A minibinder for a RING-type domain-containing protein

The target is a RING-type domain-containing protein from Bacteroidota.

Target sequence: MSQKFVECGQHGKQEMALICTHLAHSVSGDTPLGFHEHDEGDMGRPDAWCDQCNMVLDKAETEDELDEWFTSCDHKIVCVNCWDEVKIQNINTSDE

Starting binder sequence: SRRSKMKMLYEKTKNKYKDLINEIIAILDNGEVDFGDLVKYMSSSERILFIIVLADLLFEYNGYDEFYVDIDGNWLYAKKKPQ

All structures and binding outcomes here are computed predictions, and none has been measured.

1. With the binder mutation F67->Q, computed binding goes down sharply. F67 lies in a strand that pairs with the backbone of target Q3 and F5, and its ring rests against target K4. The variant has no reliably modelled binding mode. Glutamine could make the same backbone hydrogen bonds, so the nonpolar ring probably helps hold the pairing in place.

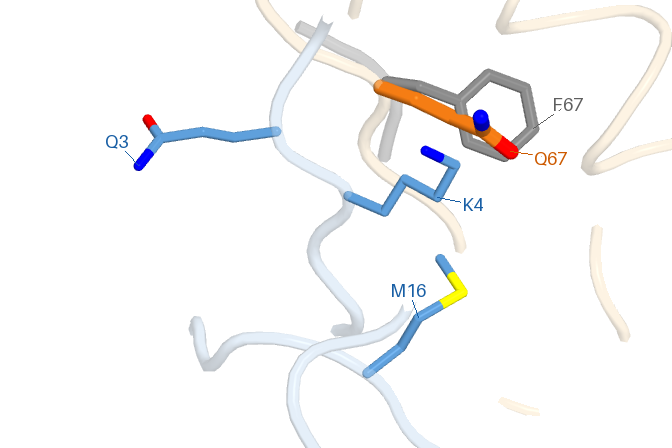
F67->Q near target Q3, K4 and M16, with the old side chain in gray, the new one in orange and target residues in blue. In every panel, a dashed line is a polar contact in that particular model; only those that persist from model to model count as bonds in the text.

2. F59->H, in the binder's second helix, ranks far better and gives the new parent sequence. Phenylalanine lies against target Q3 and K4, whereas histidine contacts target M1 and S2 and hydrogen-bonds to the M1 backbone. Binder S44 and S45 also gain hydrogen bonds to target H75, while binder R3 loses its salt bridge to target E40. A somewhat smaller side chain may fit more easily beside the target's N-terminus.

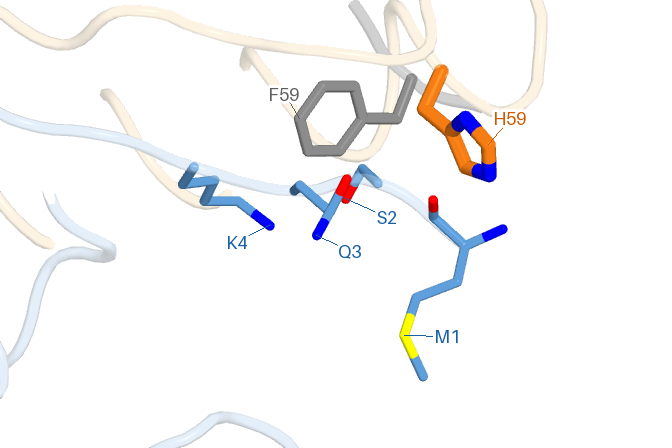
F59->H with target M1, S2, Q3 and K4.

3. The loop mutation I71->S is expected to reduce affinity. Isoleucine covers target V6 and I77, which serine scarcely reaches, and binder S44 and S45 lose hydrogen bonds to the target backbone. This nonpolar patch appears to need a sizeable hydrophobic partner.

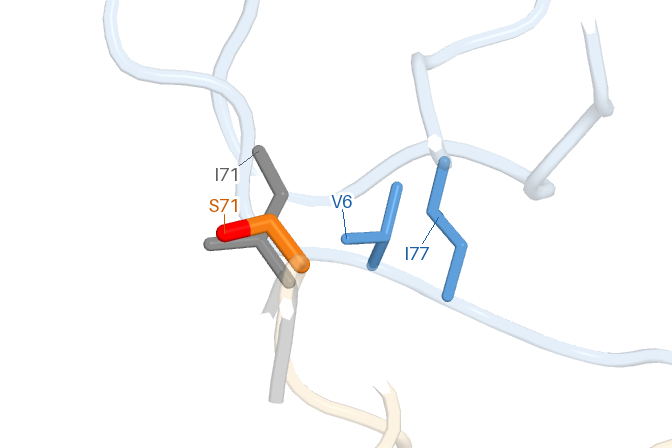
I71->S with target V6 and I77.

4. Together, Y68->L and G73->Y are inferior to the parent sequence by the score. In the pairing strand, leucine keeps the contact with target F5 and adds V6, but gives up tyrosine's packing and hydrogen bond with target K13. The new loop tyrosine, replacing a glycine with no stable contact, meets target I77 and hydrogen-bonds to the H75 backbone. Binder D56 also approaches the like-charged target D42. The decline cannot be assigned to either mutation alone.

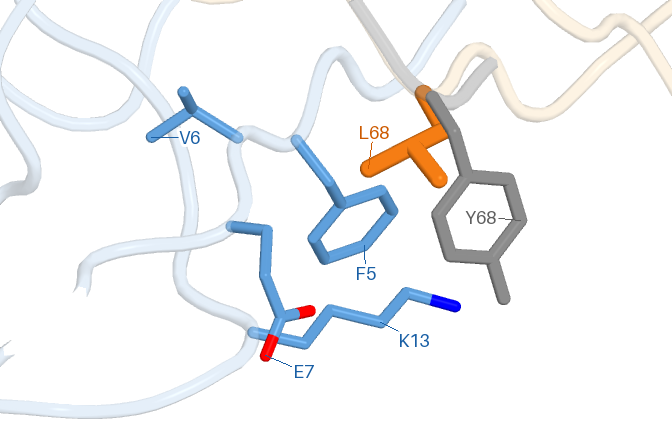
Y68->L with target F5, V6, E7 and K13.

5. Combining M8->R with G73->Y ranks far worse. Arginine, in the first helix, keeps methionine's contact with target L66 and adds a hydrogen bond to the target E61 backbone, while Y73 finds no lasting partner. The salt bridge from binder K12 to target E63 disappears, as do hydrogen bonds to target H75. Both variants containing G73->Y decline, which casts suspicion on it, but neither isolates it.

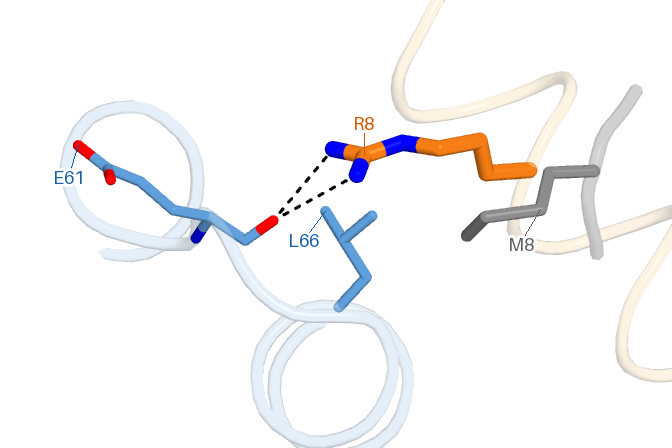
M8->R with target E61 and L66.

6. Computed binding goes down with V69->I. Like valine, isoleucine pairs with the backbone of target F5 and touches M16, and it also reaches target K4. However, binder K12 loses its salt bridge, and the hydrogen bonds around binder S44 and S45 shift. The extra methyl group may crowd a snug site and displace the binder.

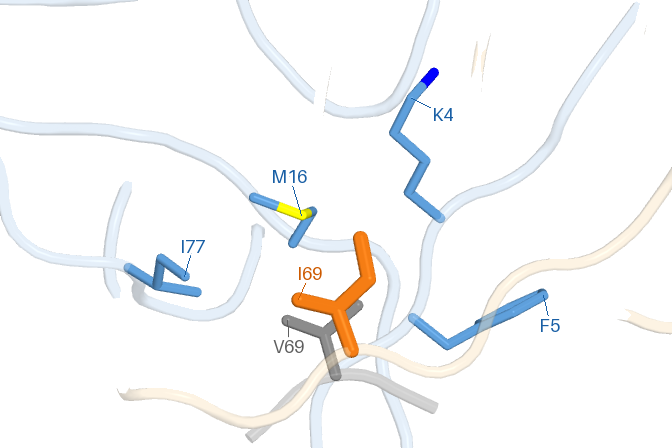
V69->I with target K4, F5, M16 and I77.

7. H59->L ranks about level with the parent sequence, which keeps histidine. Leucine gives up the hydrogen bond to target M1 and settles against target Q3 and K4, as phenylalanine did, and the salt bridge from binder R3 to target E40 returns. The M1 hydrogen bond thus seems dispensable. Smaller size, which histidine and leucine share, may better explain their advantage over phenylalanine.

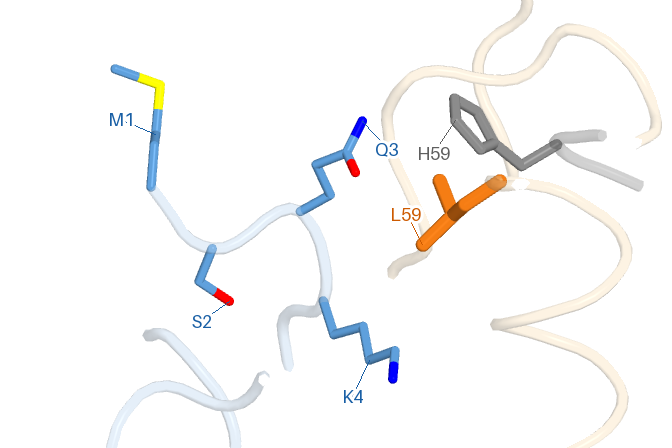
H59->L with target M1, S2, Q3 and K4.

8. I52->V leaves computed binding essentially unchanged and is not retained. Isoleucine, in the second helix, sits against target M16 and L18, while valine only grazes target K4 and M16. Binder S44 and S45 shift their contacts from target H75 toward D74. Either that rearrangement compensates or the lost packing contributes little.

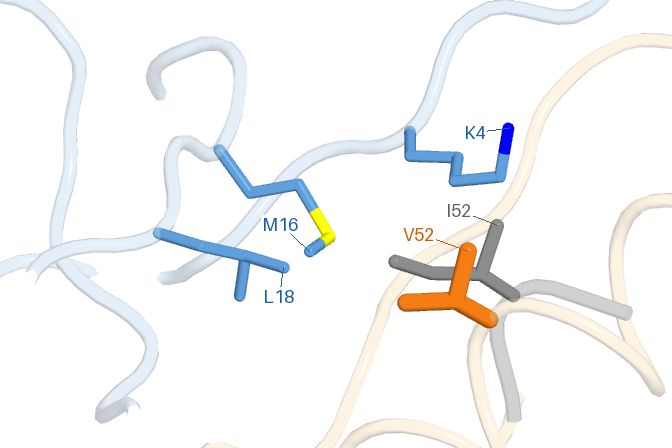
I52->V with target K4, M16 and L18.

9. S45->A is expected to enhance affinity and joins the parent sequence. Serine, near the start of the second helix, hydrogen-bonds to the backbone of target F70, D74 and H75 and to the H75 side chain. Alanine packs against target F70 and D74 and bonds to D74 through its own backbone, while binder S44 switches from H75 to D74. The hydroxyl's bonds may not repay the cost of removing it from water, and alanine also favors a helix.

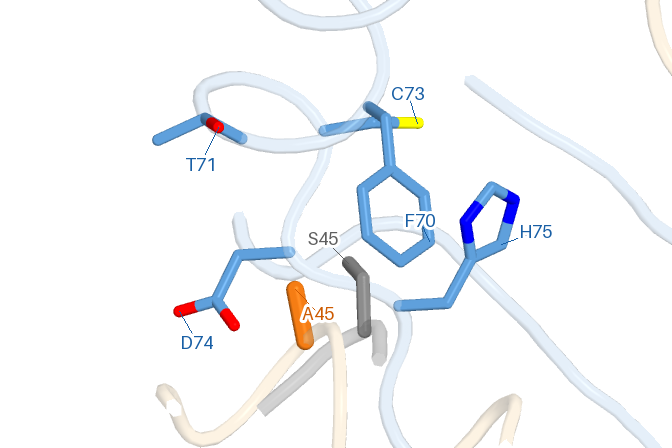
S45->A with target F70, T71, C73, D74 and H75.

10. The variant R2->K ranks much the same, so arginine stays. At the start of the first helix, lysine preserves the hydrogen bond to target N54 and the contact with L57, but loses target W49 and the bond to the E37 backbone. Either long, basic side chain appears to serve.

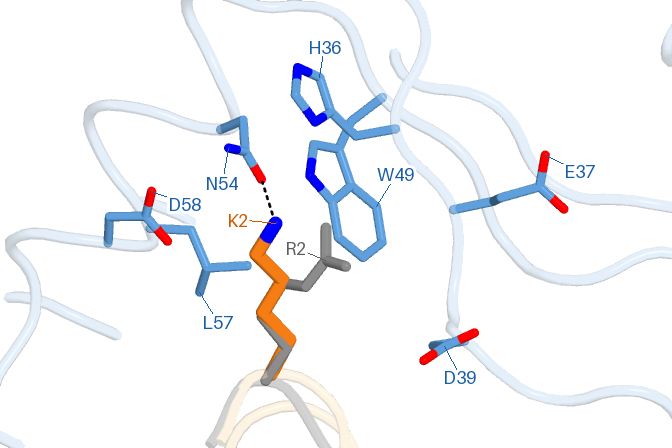
R2->K with target H36, E37, D39, W49, N54, L57 and D58.

11. F67->M is expected to hurt binding. Methionine maintains the backbone pairing with target F5, but loses the pairing with Q3 and the ring's contacts with target S2 and K4. Taken with the glutamine variant, this suggests that the strand is best supported by a flat, rigid ring, which a flexible chain replaces poorly even when it is nonpolar.

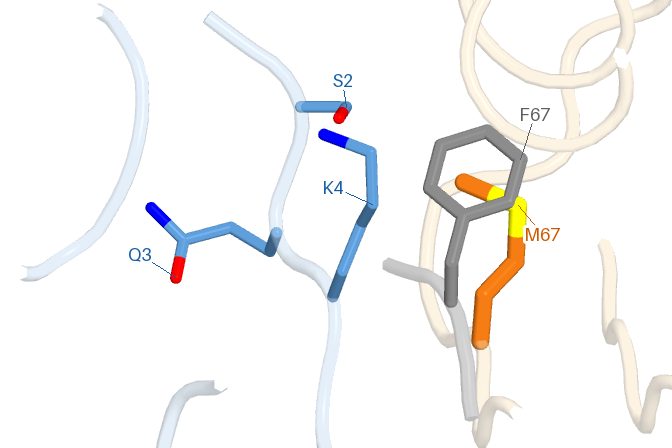
F67->M with target S2, Q3 and K4.

12. When L9->A and L49->F are made together, computed binding goes down. L9, in the first helix, spans target L66, W69 and F70, whereas alanine reaches only F70. At position 49 in the second helix, phenylalanine contacts target F70 just as leucine does. Lost hydrophobic cover at position 9 is a plausible cause, although the mutations are not separated and binder D56 again nears target D42.

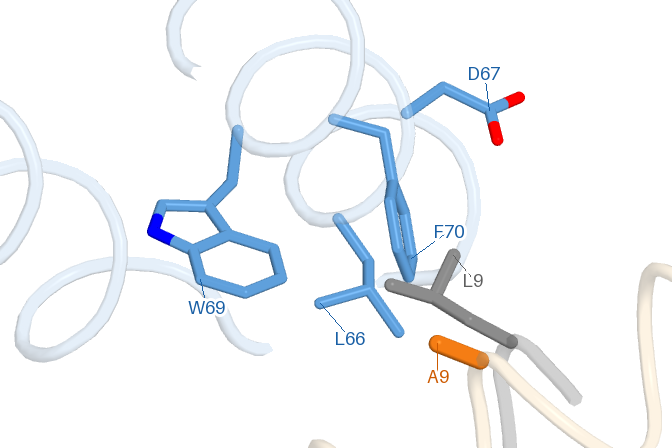
L9->A with target L66, D67, W69 and F70.

13. K5->F is far inferior by the score. Lysine reaches from the first helix along target L57 and L66 and hydrogen-bonds to the backbone of L57 and A60. Phenylalanine retains only the L66 contact, and binder L9 loses its hold on target L66 and W69. The site seems to need a slender chain with a hydrogen-bond donor at its tip.

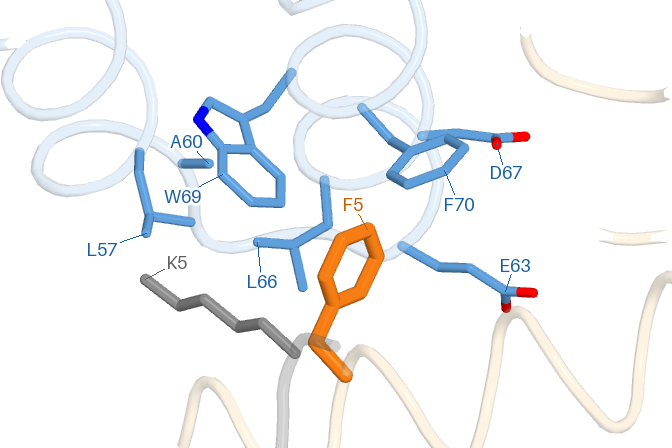
K5->F with target L57, A60, E63, L66, D67, W69 and F70.

14. The loop mutation D70->L is expected to reduce affinity greatly. Aspartate only brushes target I77, and leucine only brushes target V6 and I77, so direct contacts do not explain the result. Aspartate often stabilizes turns, and a change in loop shape might account for distant losses such as the salt bridge from binder K12 to target E63.

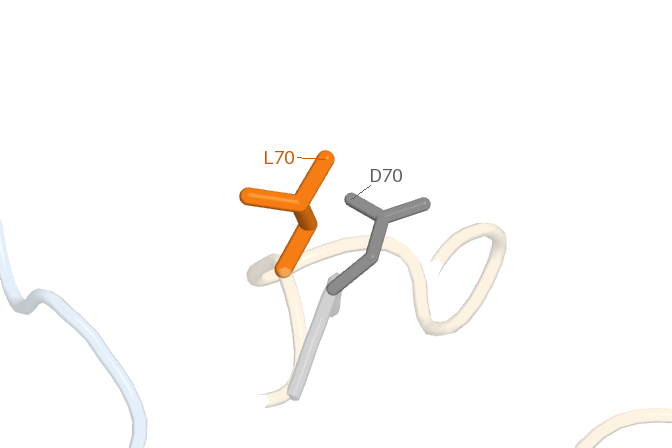
D70->L, with no target residue near enough to be drawn.

15. M6->L ranks worse than the parent sequence. Methionine extends from the first helix to target H38 and W69, while leucine loses both and has only a glancing contact with target D47. Binder R3 also leaves H38. A long, unbranched chain probably reaches these aromatic residues more readily.

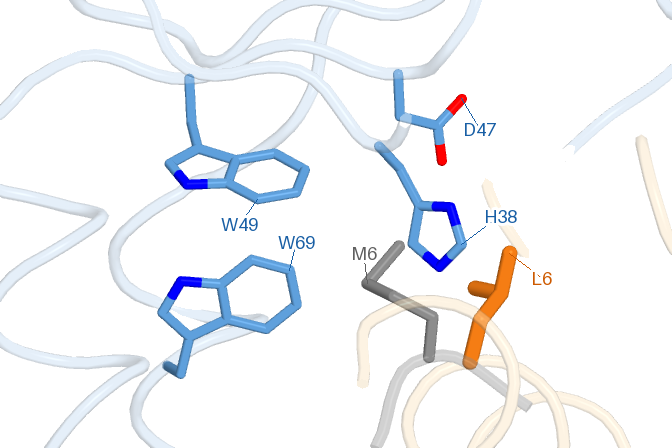
M6->L with target H38, D47, W49 and W69.

16. Computed binding goes down steeply with D56->Y. Aspartate, in the second helix, forms a salt bridge with target K4, and tyrosine makes no persistent contact in its place. Binder I52 and A45 also lose packing against target M16 and D74, respectively. The charge pair likely helps position this helix.

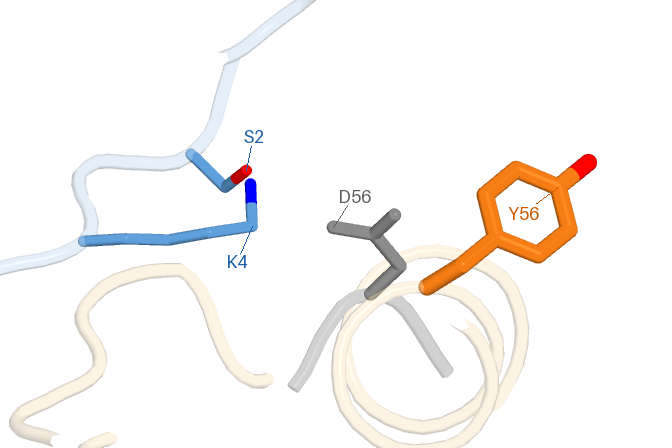
D56->Y with target S2 and K4.

17. The pair E46->Y and Y68->L ranks better, and both mutations are carried forward. E46, in the second helix, hardly meets target F70, whereas tyrosine packs against F70 and D67 and hydrogen-bonds to D67. This also removes a negative charge from beside an acidic target surface. L68 again trades target K13 for V6. The gain comes even though binder K12 loses a salt bridge to target D67 and binder K79 nears the like-charged target K13. Y46 is a plausible contributor, but neither mutation is tested alone.

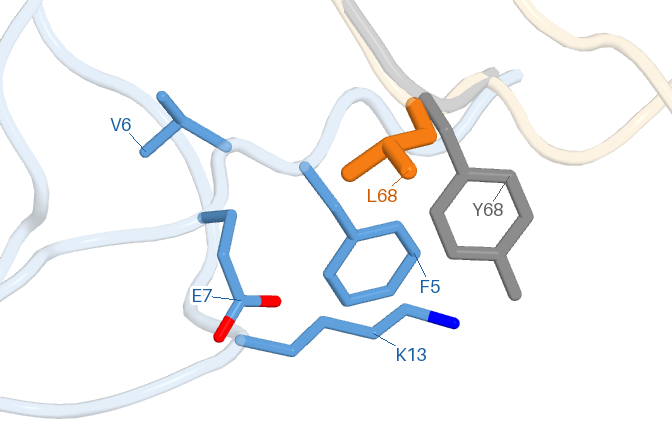
Y68->L with target F5, V6, E7 and K13.

The best design carries F59->H, S45->A, E46->Y and Y68->L. It ranks far better than the starting sequence, and its interface is predicted with confidence.

Final binder sequence: SRRSKMKMLYEKTKNKYKDLINEIIAILDNGEVDFGDLVKYMSSAYRILFIIVLADLLHEYNGYDEFLVDIDGNWLYAKKKPQ

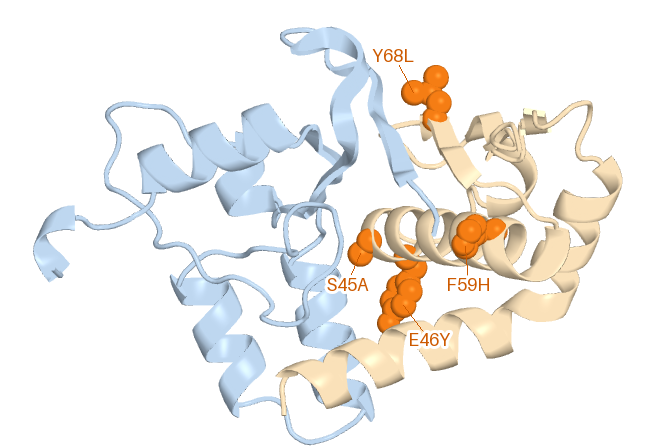
The whole final complex, with the target in pale blue, the binder in pale orange and side chains that differ from the start as orange spheres.

The predictions favor a binder that pairs a strand with target Q3 to F5 while its helices cover the surface around target L66, W69 and F70. Along and just after that strand, they favor an aromatic ring at binder position 67, valine at 69, aspartate at 70 and a hydrophobic side chain at 71 over target V6 and I77. In the first helix, they favor lysine at 5 to reach the target backbone, methionine at 6 and probably leucine at 9, with arginine or lysine at 2. In the second, they favor alanine at 45, an acid at 56 opposite target K4, and histidine or leucine at 59, while 52 accepts isoleucine or valine. Y46 and L68 are supported only as a pair.

The predictions disfavor bulky rings at binder positions 5, 56 and 59, flexible replacements for F67, extra bulk at 69, leucine at 6 or 70, a small polar residue at 71 and possibly tyrosine at 73. Extra hydrogen bonds alone do not ensure better computed binding.